Mutating a minibinder against GrpE

The target is protein GrpE from an unclassified Erysipelothrix.

Target sequence: MLEIETLKNDYLKTFADTENLKKRLQREHEQTRKYRIQSFALSVLPVIDNLERALSQDTSDEAFREGVKMIYDRLMASLLAEGVEPIEALNQPFDPNIHQAMMMEEVEGVEPNTVVMELQKGYMLKDRILRASLVKVSQ

Starting binder, 68 residues: MSAFARQIIEALRQLDQAEEIVEEMLDEEDNDDDDDDEDDDDDDDDFAALLDELSELIQILQKLLESA

This is the structural model for those sequences.
Amino acid sequence: MLEIETLKNDYLKTFADTENLKKRLQREHEQTRKYRIQSFALSVLPVIDNLERALSQDTSDEAFREGVKMIYDRLMASLLAEGVEPIEALNQPFDPNIHQAMMMEEVEGVEPNTVVMELQKGYMLKDRILRASLVKVSQ
Amino acid sequence: MSAFARQIIEALRQLDQAEEIVEEMLDEEDNDDDDDDEDDDDDDDDFAALLDELSELIQILQKLLESA
């Protein structure tokens, strides 16, 4: 014959476990909604990279270049409105949490551990890193 | 074809993929959002506006490539 006290303890444990599961699921749902744009933002970053690369090249067709610049600006504004912001890298102290060093170079007149070149722009979504900046760092 | 034009064509292809992701996000939200009775946060309107913007940017980019 099971003790009544044993059944009460089993019930209370099951109830507590269920309440803890519910709270965890609610927090996960809130995080999912907060960062729903992440998949879209990640898919757009290569587009921005290609547009920036194109705009950095010399071209004789200024009207075409201005059209590309307009598209780039509108896309960046849309990302900013959704909370996607570029990571500041050039001339900043290297921070391994938001930058990824691809090269190291001795640079006269620059303090060690300073970002001297941005190879690929990184981005944040609100308080989450979408992509670290790829950088060259002084040593 | 120049490296500039090739990069723009690749950007167009990638922008098409981004548009598909937003379309999938909109379809998923409609299926899940029966009546959750939480604070009514109209994230669907933001995604629909984003889809419209992407569609317009794709059309502009295509026109630019045709005129080049």
């Amino acid at each position: 014959m099971l003790e009544i006290e044993t059944l009460k303890n089993d019930y209370l444990k099951t109830f507590a476990d269920t309440e803890n599961l519910k709270k965890r699921l609610q927090r996960e749902h809130e995080q999912t909604r907060k960062y729903r744009i992440q998949s879209f933002a990640l898919s757009v970053l290569p587009v921005i990279d290609n547009l920036e690369r194109a705009l950095s090249q010399d071209t004789s067709d200024e009207a075409f270049r201005e059209g590309v610049k307009m598209i780039y600006d509108r896309l960046m504004a849309s990302l900013l409105a959704e909370g996607v912001e570029p990571i500041e890298a050039l001339n900043q102290p290297f921070d391994p949490n938001i930058h990824q060093a691809m090269m190291m170079e001795e640079v006269e007149g620059v303090e060690p551990n300073t970002v001297v070149m941005e190879l690929q722009k990184g981005y944040m979504l609100k308080d989450r890193i979408l992509r670290a900046s790829l950088v060259k760092v002084s040593q | 074809m120049s490296a500039f034009a090739r990069q723009i064509i690749e950007a167009l292809r990638q922008l098409d993929q981004a548009e598909e992701i937003v379309e999938e996000m909109l379809d998923e939200e409609d299926n899940d959002d029966d009546d959750d009775d939480e604070d009514d946060d109209d994230d669907d309107d933001d995604f629909a506006a984003l889809l419209d913007e992407l569609s317009e940017l794709i059309q502009i980019l295509q026109k630019l490539l045709e005129s080049a």

All structures and effects on binding described here are computed predictions, not measurements.

After Glu29→Leu + Leu61→Asn, how well does the binder bind? Probably less well than before. The mutant trades a charge for a hydrophobic side chain in the binder's first helix and does roughly the reverse in its second. Neither it nor the starting design can be placed reliably on the target, so contacts offer no explanation. The starting design stays.

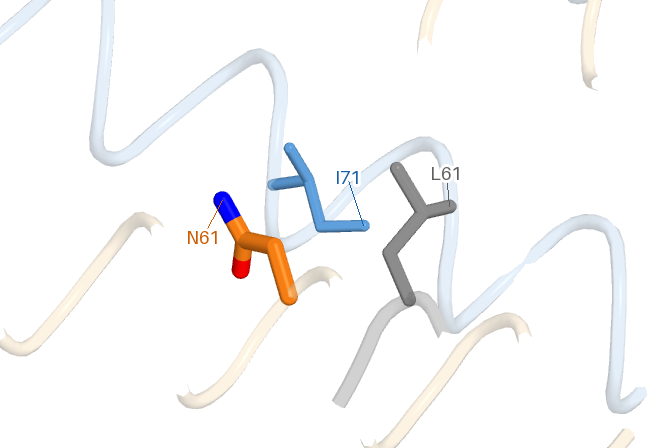
Leu61→Asn near the target's Ile71, with the old side chain gray, the new one orange and the target's residues blue. Here and below, any dashes link polar atoms that lie close in one sampled model; the text counts only contacts that most of the models share.

Suppose only mutants that improve binding are worth keeping. Does Leu54→Phe + Ala68→Gly qualify? It doesn't; predicted binding goes down. One mutation enlarges a side chain in the second helix and the other removes the last residue's methyl group. The binder's placement remains uncertain, and neither is kept.

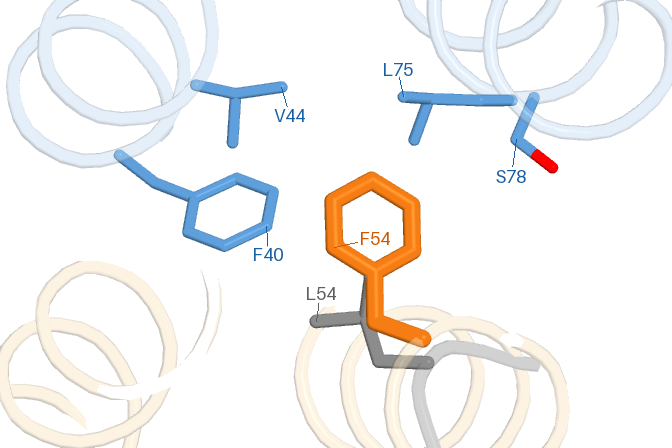
Leu54→Phe with the target's Phe40, Val44, Leu75 and Ser78.

Is Glu10→Lys + Gln14→Asn at least as good as the best design so far? Yes, and it is predicted to surpass it. The binder now takes up a definite position. In its first helix, Lys10 makes a backbone hydrogen bond to the target's Asn50, and Asn14 rests against the target's Pro46 and Val47. The shorter amide may suit this close approach, and the charge reversal may help a very acidic binder, but their effects cannot be separated. Both are carried forward.

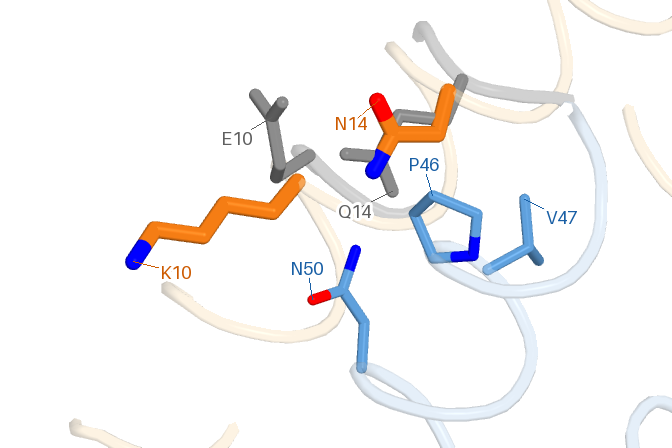
Gln14→Asn and Glu10→Lys with the target's Pro46, Val47 and Asn50.

Is binding enhanced by Leu61→Ala? No, it is predicted to be greatly diminished. Leu61, in the second helix, lies against the target's Ile71, and with alanine there the binder loses its defined position. A methyl group is probably too short to maintain this hydrophobic contact. Leucine stays.

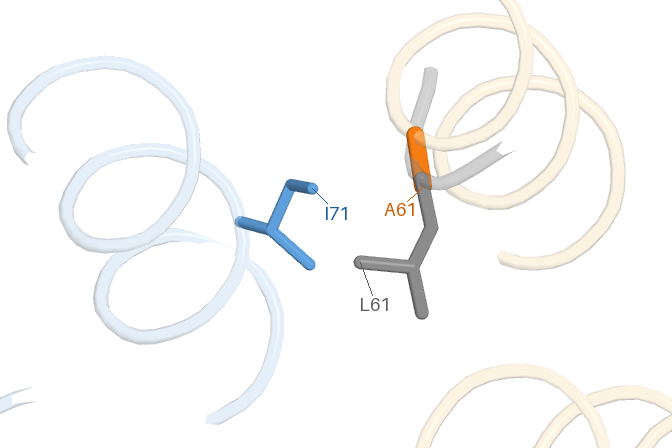
Leu61→Ala with the target's Ile71.

How does the binder fare after Gln7→Tyr? Probably far better than before. Gln7, early in the first helix, touches the target's Arg53 and Ala54. Tyrosine keeps both contacts and reaches the target's Gln57, while the binder's Lys10 settles against Asn50. The broad ring likely covers more of this partly polar surface, and its hydroxyl is compatible with water. Tyr7 joins the best design so far.

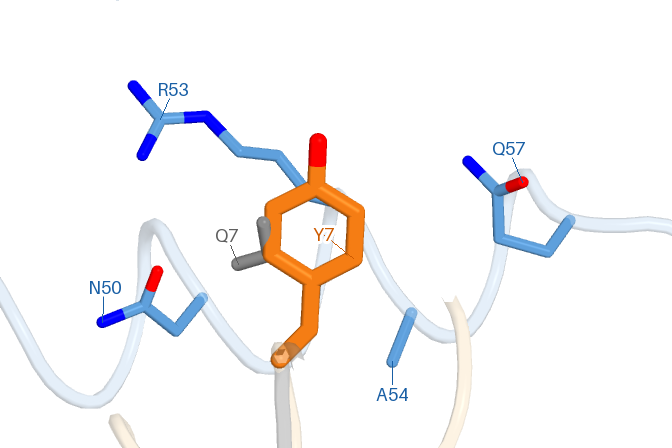
Gln7→Tyr with the target's Asn50, Arg53, Ala54 and Gln57.

Does Ala11→Phe + Ala18→Leu earn a place by improving binding? It doesn't; predicted binding drops sharply. Both alanines face the target from the first helix, Ala11 meeting Leu51 and Ala18 meeting Phe40 and Ser43. The mutant has no dependable placement. Small side chains probably let the helix lie close, though either enlargement could be responsible. Both alanines remain.

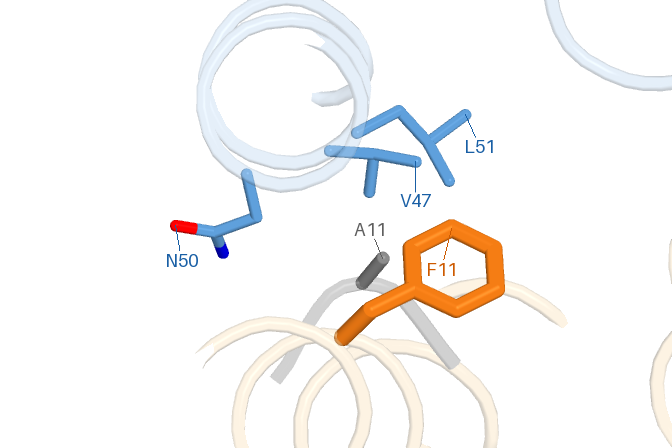
Ala11→Phe with the target's Val47, Asn50 and Leu51.

Does Leu54→Phe, by itself, reach the bar set by the best design so far? No, it is predicted to fall far short. Leu54 touches the target's Phe40, and phenylalanine extends to Val44 and Leu75 as well. Meanwhile the binder's Met25 loses the target's Ile37. The ring may wedge the helices out of their fit, so touching more residues need not help. Leu54 stays.

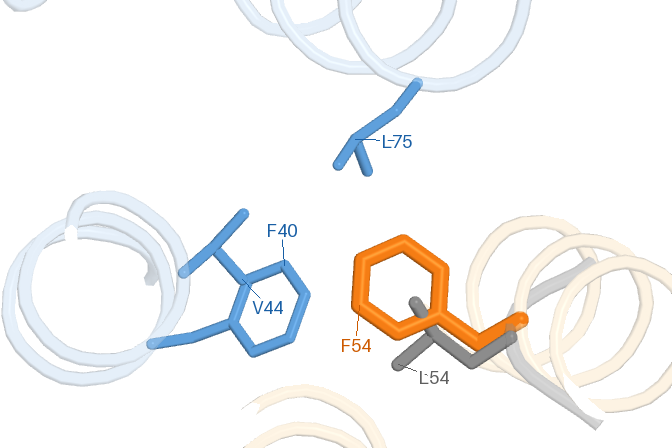
Leu54→Phe with the target's Phe40, Val44 and Leu75.

Does Leu57→Ala strengthen binding? No, predicted binding is essentially unaltered. In the second helix, Leu57 meets the target's Ile71, Arg74 and Leu75, whereas alanine only grazes Ile71. Elsewhere, the binder's Phe4, Met25 and Leu65 find the target's Thr59, Ser39 and Phe64, respectively. The binder's Ala18 and Ile21 leave Phe40, and Met25 leaves Ile37. These gains and losses may balance out. With no advantage shown, leucine is retained.

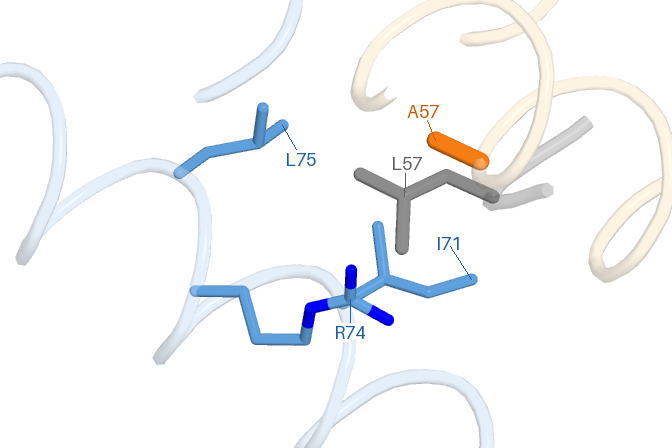
Leu57→Ala with the target's Ile71, Arg74 and Leu75.

How well does the binder bind after Leu61→Ile? Probably less well than before. Isoleucine still touches the target's Ile71, although the binder's Met25 loses Arg36, and the contacts give no clear cause. Isoleucine branches nearer the backbone and may fit the helix or its partner less comfortably. Together with the alanine result, this suggests that both leucine's reach and its shape matter, and it stays.

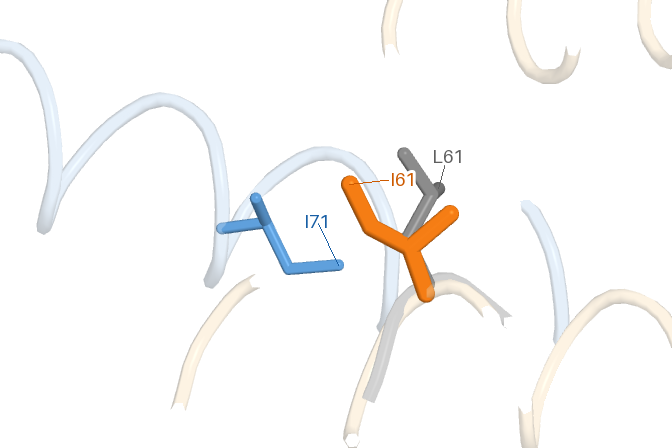
Leu61→Ile with the target's Ile71.

If improvement is the requirement, does Asp39→Asn + Leu50→Phe meet it? It doesn't; predicted binding falls steeply. Position 39, in the binder's loop, makes no lasting contact either way. In the second helix, Phe50 keeps leucine's contact with the target's Phe40 and adds Leu75 and Ser78. The binder's Phe4 and Asp43 also gain the target's Thr59 and Arg33, but its Ile21 loses Ser39 and Phe40, and its Met25 loses Ile37. Crowding by the ring is plausible, although the loop mutation cannot be excluded. Neither is kept.

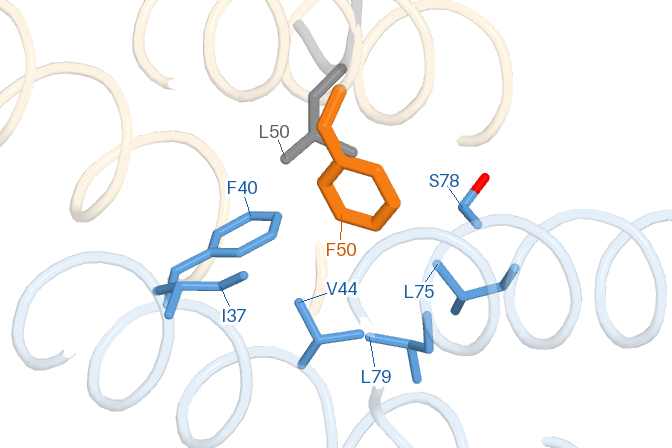
Leu50→Phe with the target's Ile37, Phe40, Val44, Leu75, Ser78 and Leu79.

Does Asp40→Glu hold its own against the best design so far? Yes, it is predicted to roughly match it. This loop residue keeps its charge and has no steady partner on the target in either form, which likely explains the tolerance. The binder's Met25 loses the target's Arg36 at no evident cost. The mutation is not carried forward.

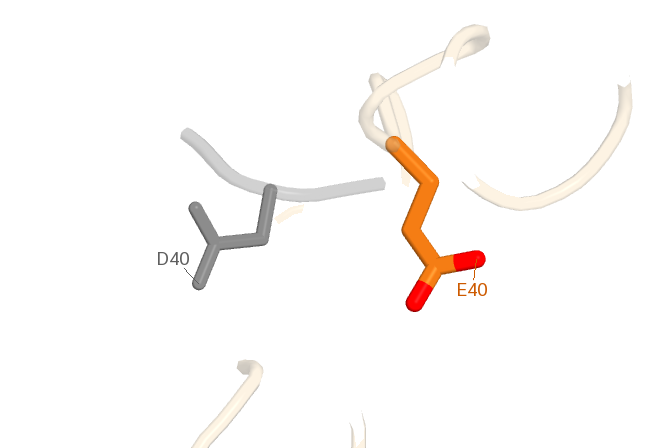
Asp40→Glu, with the old binder laid onto the new pose and no target residue close enough to be drawn.

Is binding improved by Glu29→Arg? No, it is predicted to stay about the same. Glu29, in the first helix, forms a salt bridge with the target's Arg36. Arginine makes no steady contact, and the binder's Met25 also parts from Arg36. The bridge seems to contribute little, perhaps because water competes for such charges. Glu29 remains.

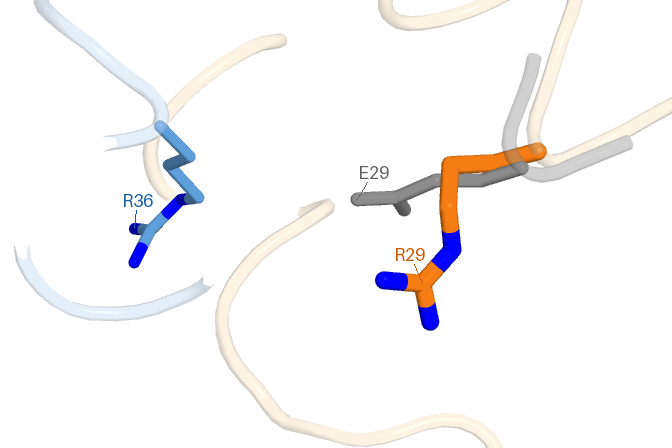
Glu29→Arg with the target's Arg36.

What happens to binding after Ala3→Val + Leu54→Glu? It is probably far weaker than before. The binder's Ala3 only brushes the target's Gln57, while its Leu54 sits against Phe40, and the mutant no longer docks reliably. Burying a charge beside an aromatic ring is the likelier problem, though valine is not tested alone. Both mutations are dropped.

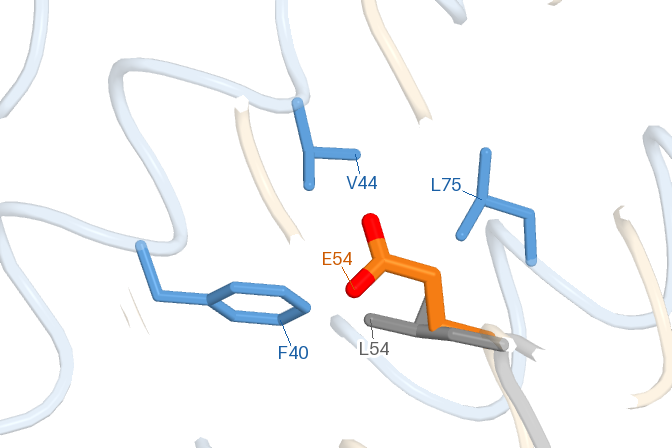
Leu54→Glu with the target's Phe40, Val44 and Leu75.

Would Glu53→Lys + Ala68→Glu pass a test that admits only better binders? It wouldn't; predicted binding goes down a long way. Glu53, in the second helix, forms a salt bridge with the target's Arg74, and the terminal Ala68 touches the target's Phe64. The mutant's placement is uncertain. Lysine could repel the arginine, and glutamate could be ill suited to the ring, so either may be at fault. Neither is adopted.

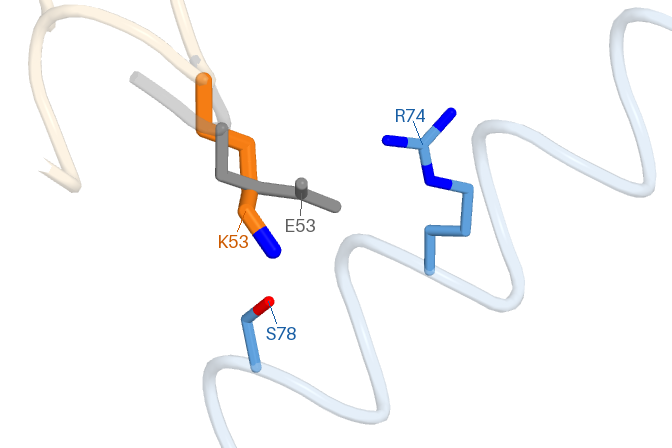
Glu53→Lys with the target's Arg74 and Ser78.

Does Glu53→Trp at least equal the best design so far? No, the prediction puts it far below. Tryptophan gives up the bridge to the target's Arg74 and lies against Phe40, Leu75 and Ser78. The binder's Ala18 and Ile21 lose Phe40, and its Met25 loses Arg36. The lost charge pair may matter, which would also fit the lysine mutant, and the bulky ring may displace the first helix. Glu53 stays.

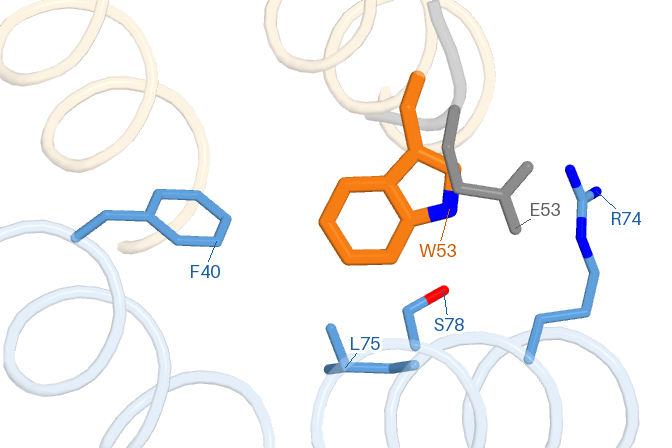
Glu53→Trp with the target's Phe40, Arg74, Leu75 and Ser78.

Is binding enhanced by Val22→Leu? Yes, it is predicted to be enhanced. Both side chains reach from the first helix to the target's Phe40, so no new partner accounts for the gain. Leucine's extra carbon may fill the space more snugly, and leucine generally favors a helix more than valine does. Leu22 is carried forward.

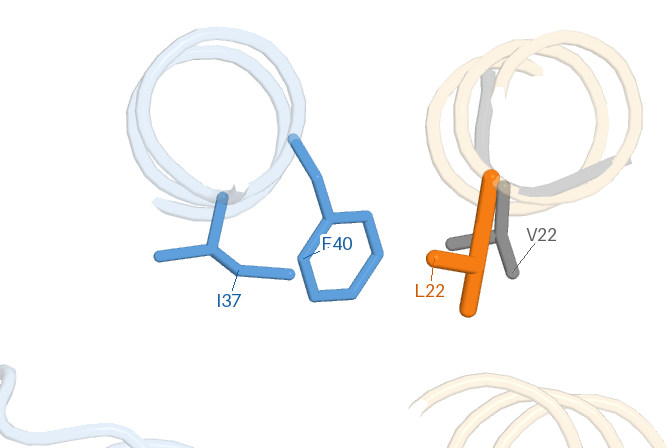
Val22→Leu with the target's Ile37 and Phe40.

After Leu22→Tyr + Asp46→His, how well does the binder bind? Probably far less well than before. Tyr22 still meets the target's Phe40, and His46, in the second helix, presses against the target's Glu82, which aspartate hardly reached. However, the binder's Phe4, Ile21 and Met25 lose Gln57, Phe40 and Ile37, respectively. Tyrosine may overfill a space that suits leucine, but histidine could contribute too. Neither is kept.

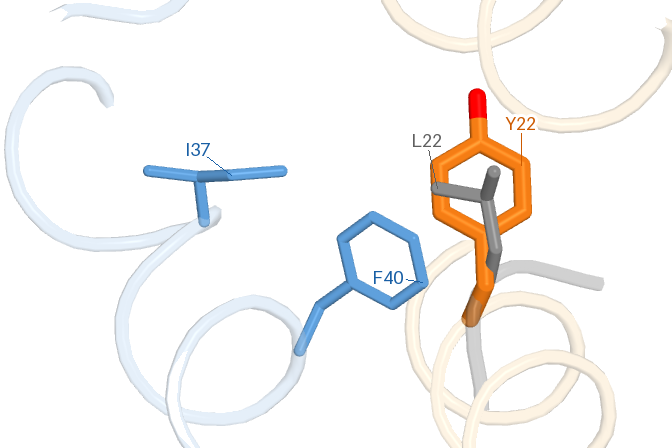
Leu22→Tyr with the target's Ile37 and Phe40.

The best design overall carries Gln7→Tyr + Glu10→Lys + Gln14→Asn + Val22→Leu. It is predicted to bind far better than the starting design, with a confidently modelled interface.

Final binder: MSAFARYIIKALRNLDQAEEILEEMLDEEDNDDDDDDEDDDDDDDDFAALLDELSELIQILQKLLESA

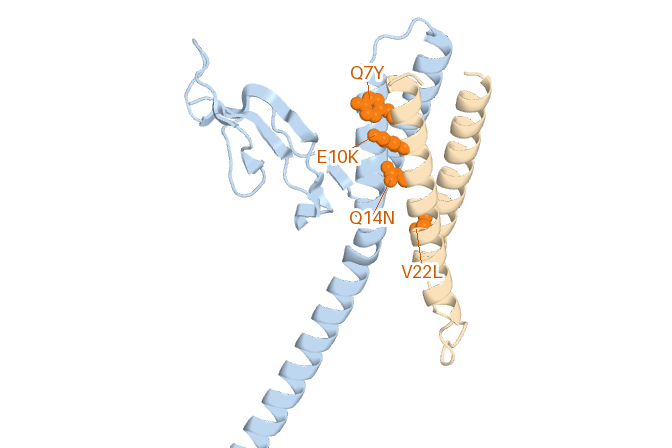
The whole final complex, with the target pale blue, the binder pale orange and the side chains that differ from the start as orange spheres.

So what does this target want from a binder? The predictions favor two helices lying closely along a largely hydrophobic surface. The target's Phe40 is a hub, surrounded by the binder's Ala18, Ile21, Leu22, Leu50 and Leu54. Aliphatic side chains suit this cluster, with leucine preferred to valine at 22 and to phenylalanine at 54. The target's Ile71 favors leucine at binder position 61, while position 57 tolerates alanine.

Along the first helix, the predictions favor tyrosine at 7, against the target's Asn50, Arg53, Ala54 and Gln57. They also favor Lys10 and Asn14 as a pair, with Asn14 hydrogen bonding to the target's Asn50 in the final model, and small residues at 11 and 18, likewise tested only together. An acid at 53, facing the target's Arg74, appears worth keeping, whereas the acid at 29 is dispensable.

The predictions argue against crowding extra aromatic rings around the target's Phe40, shortening or rebranching the binder's Leu61, and, less certainly, putting charges into hydrophobic contacts.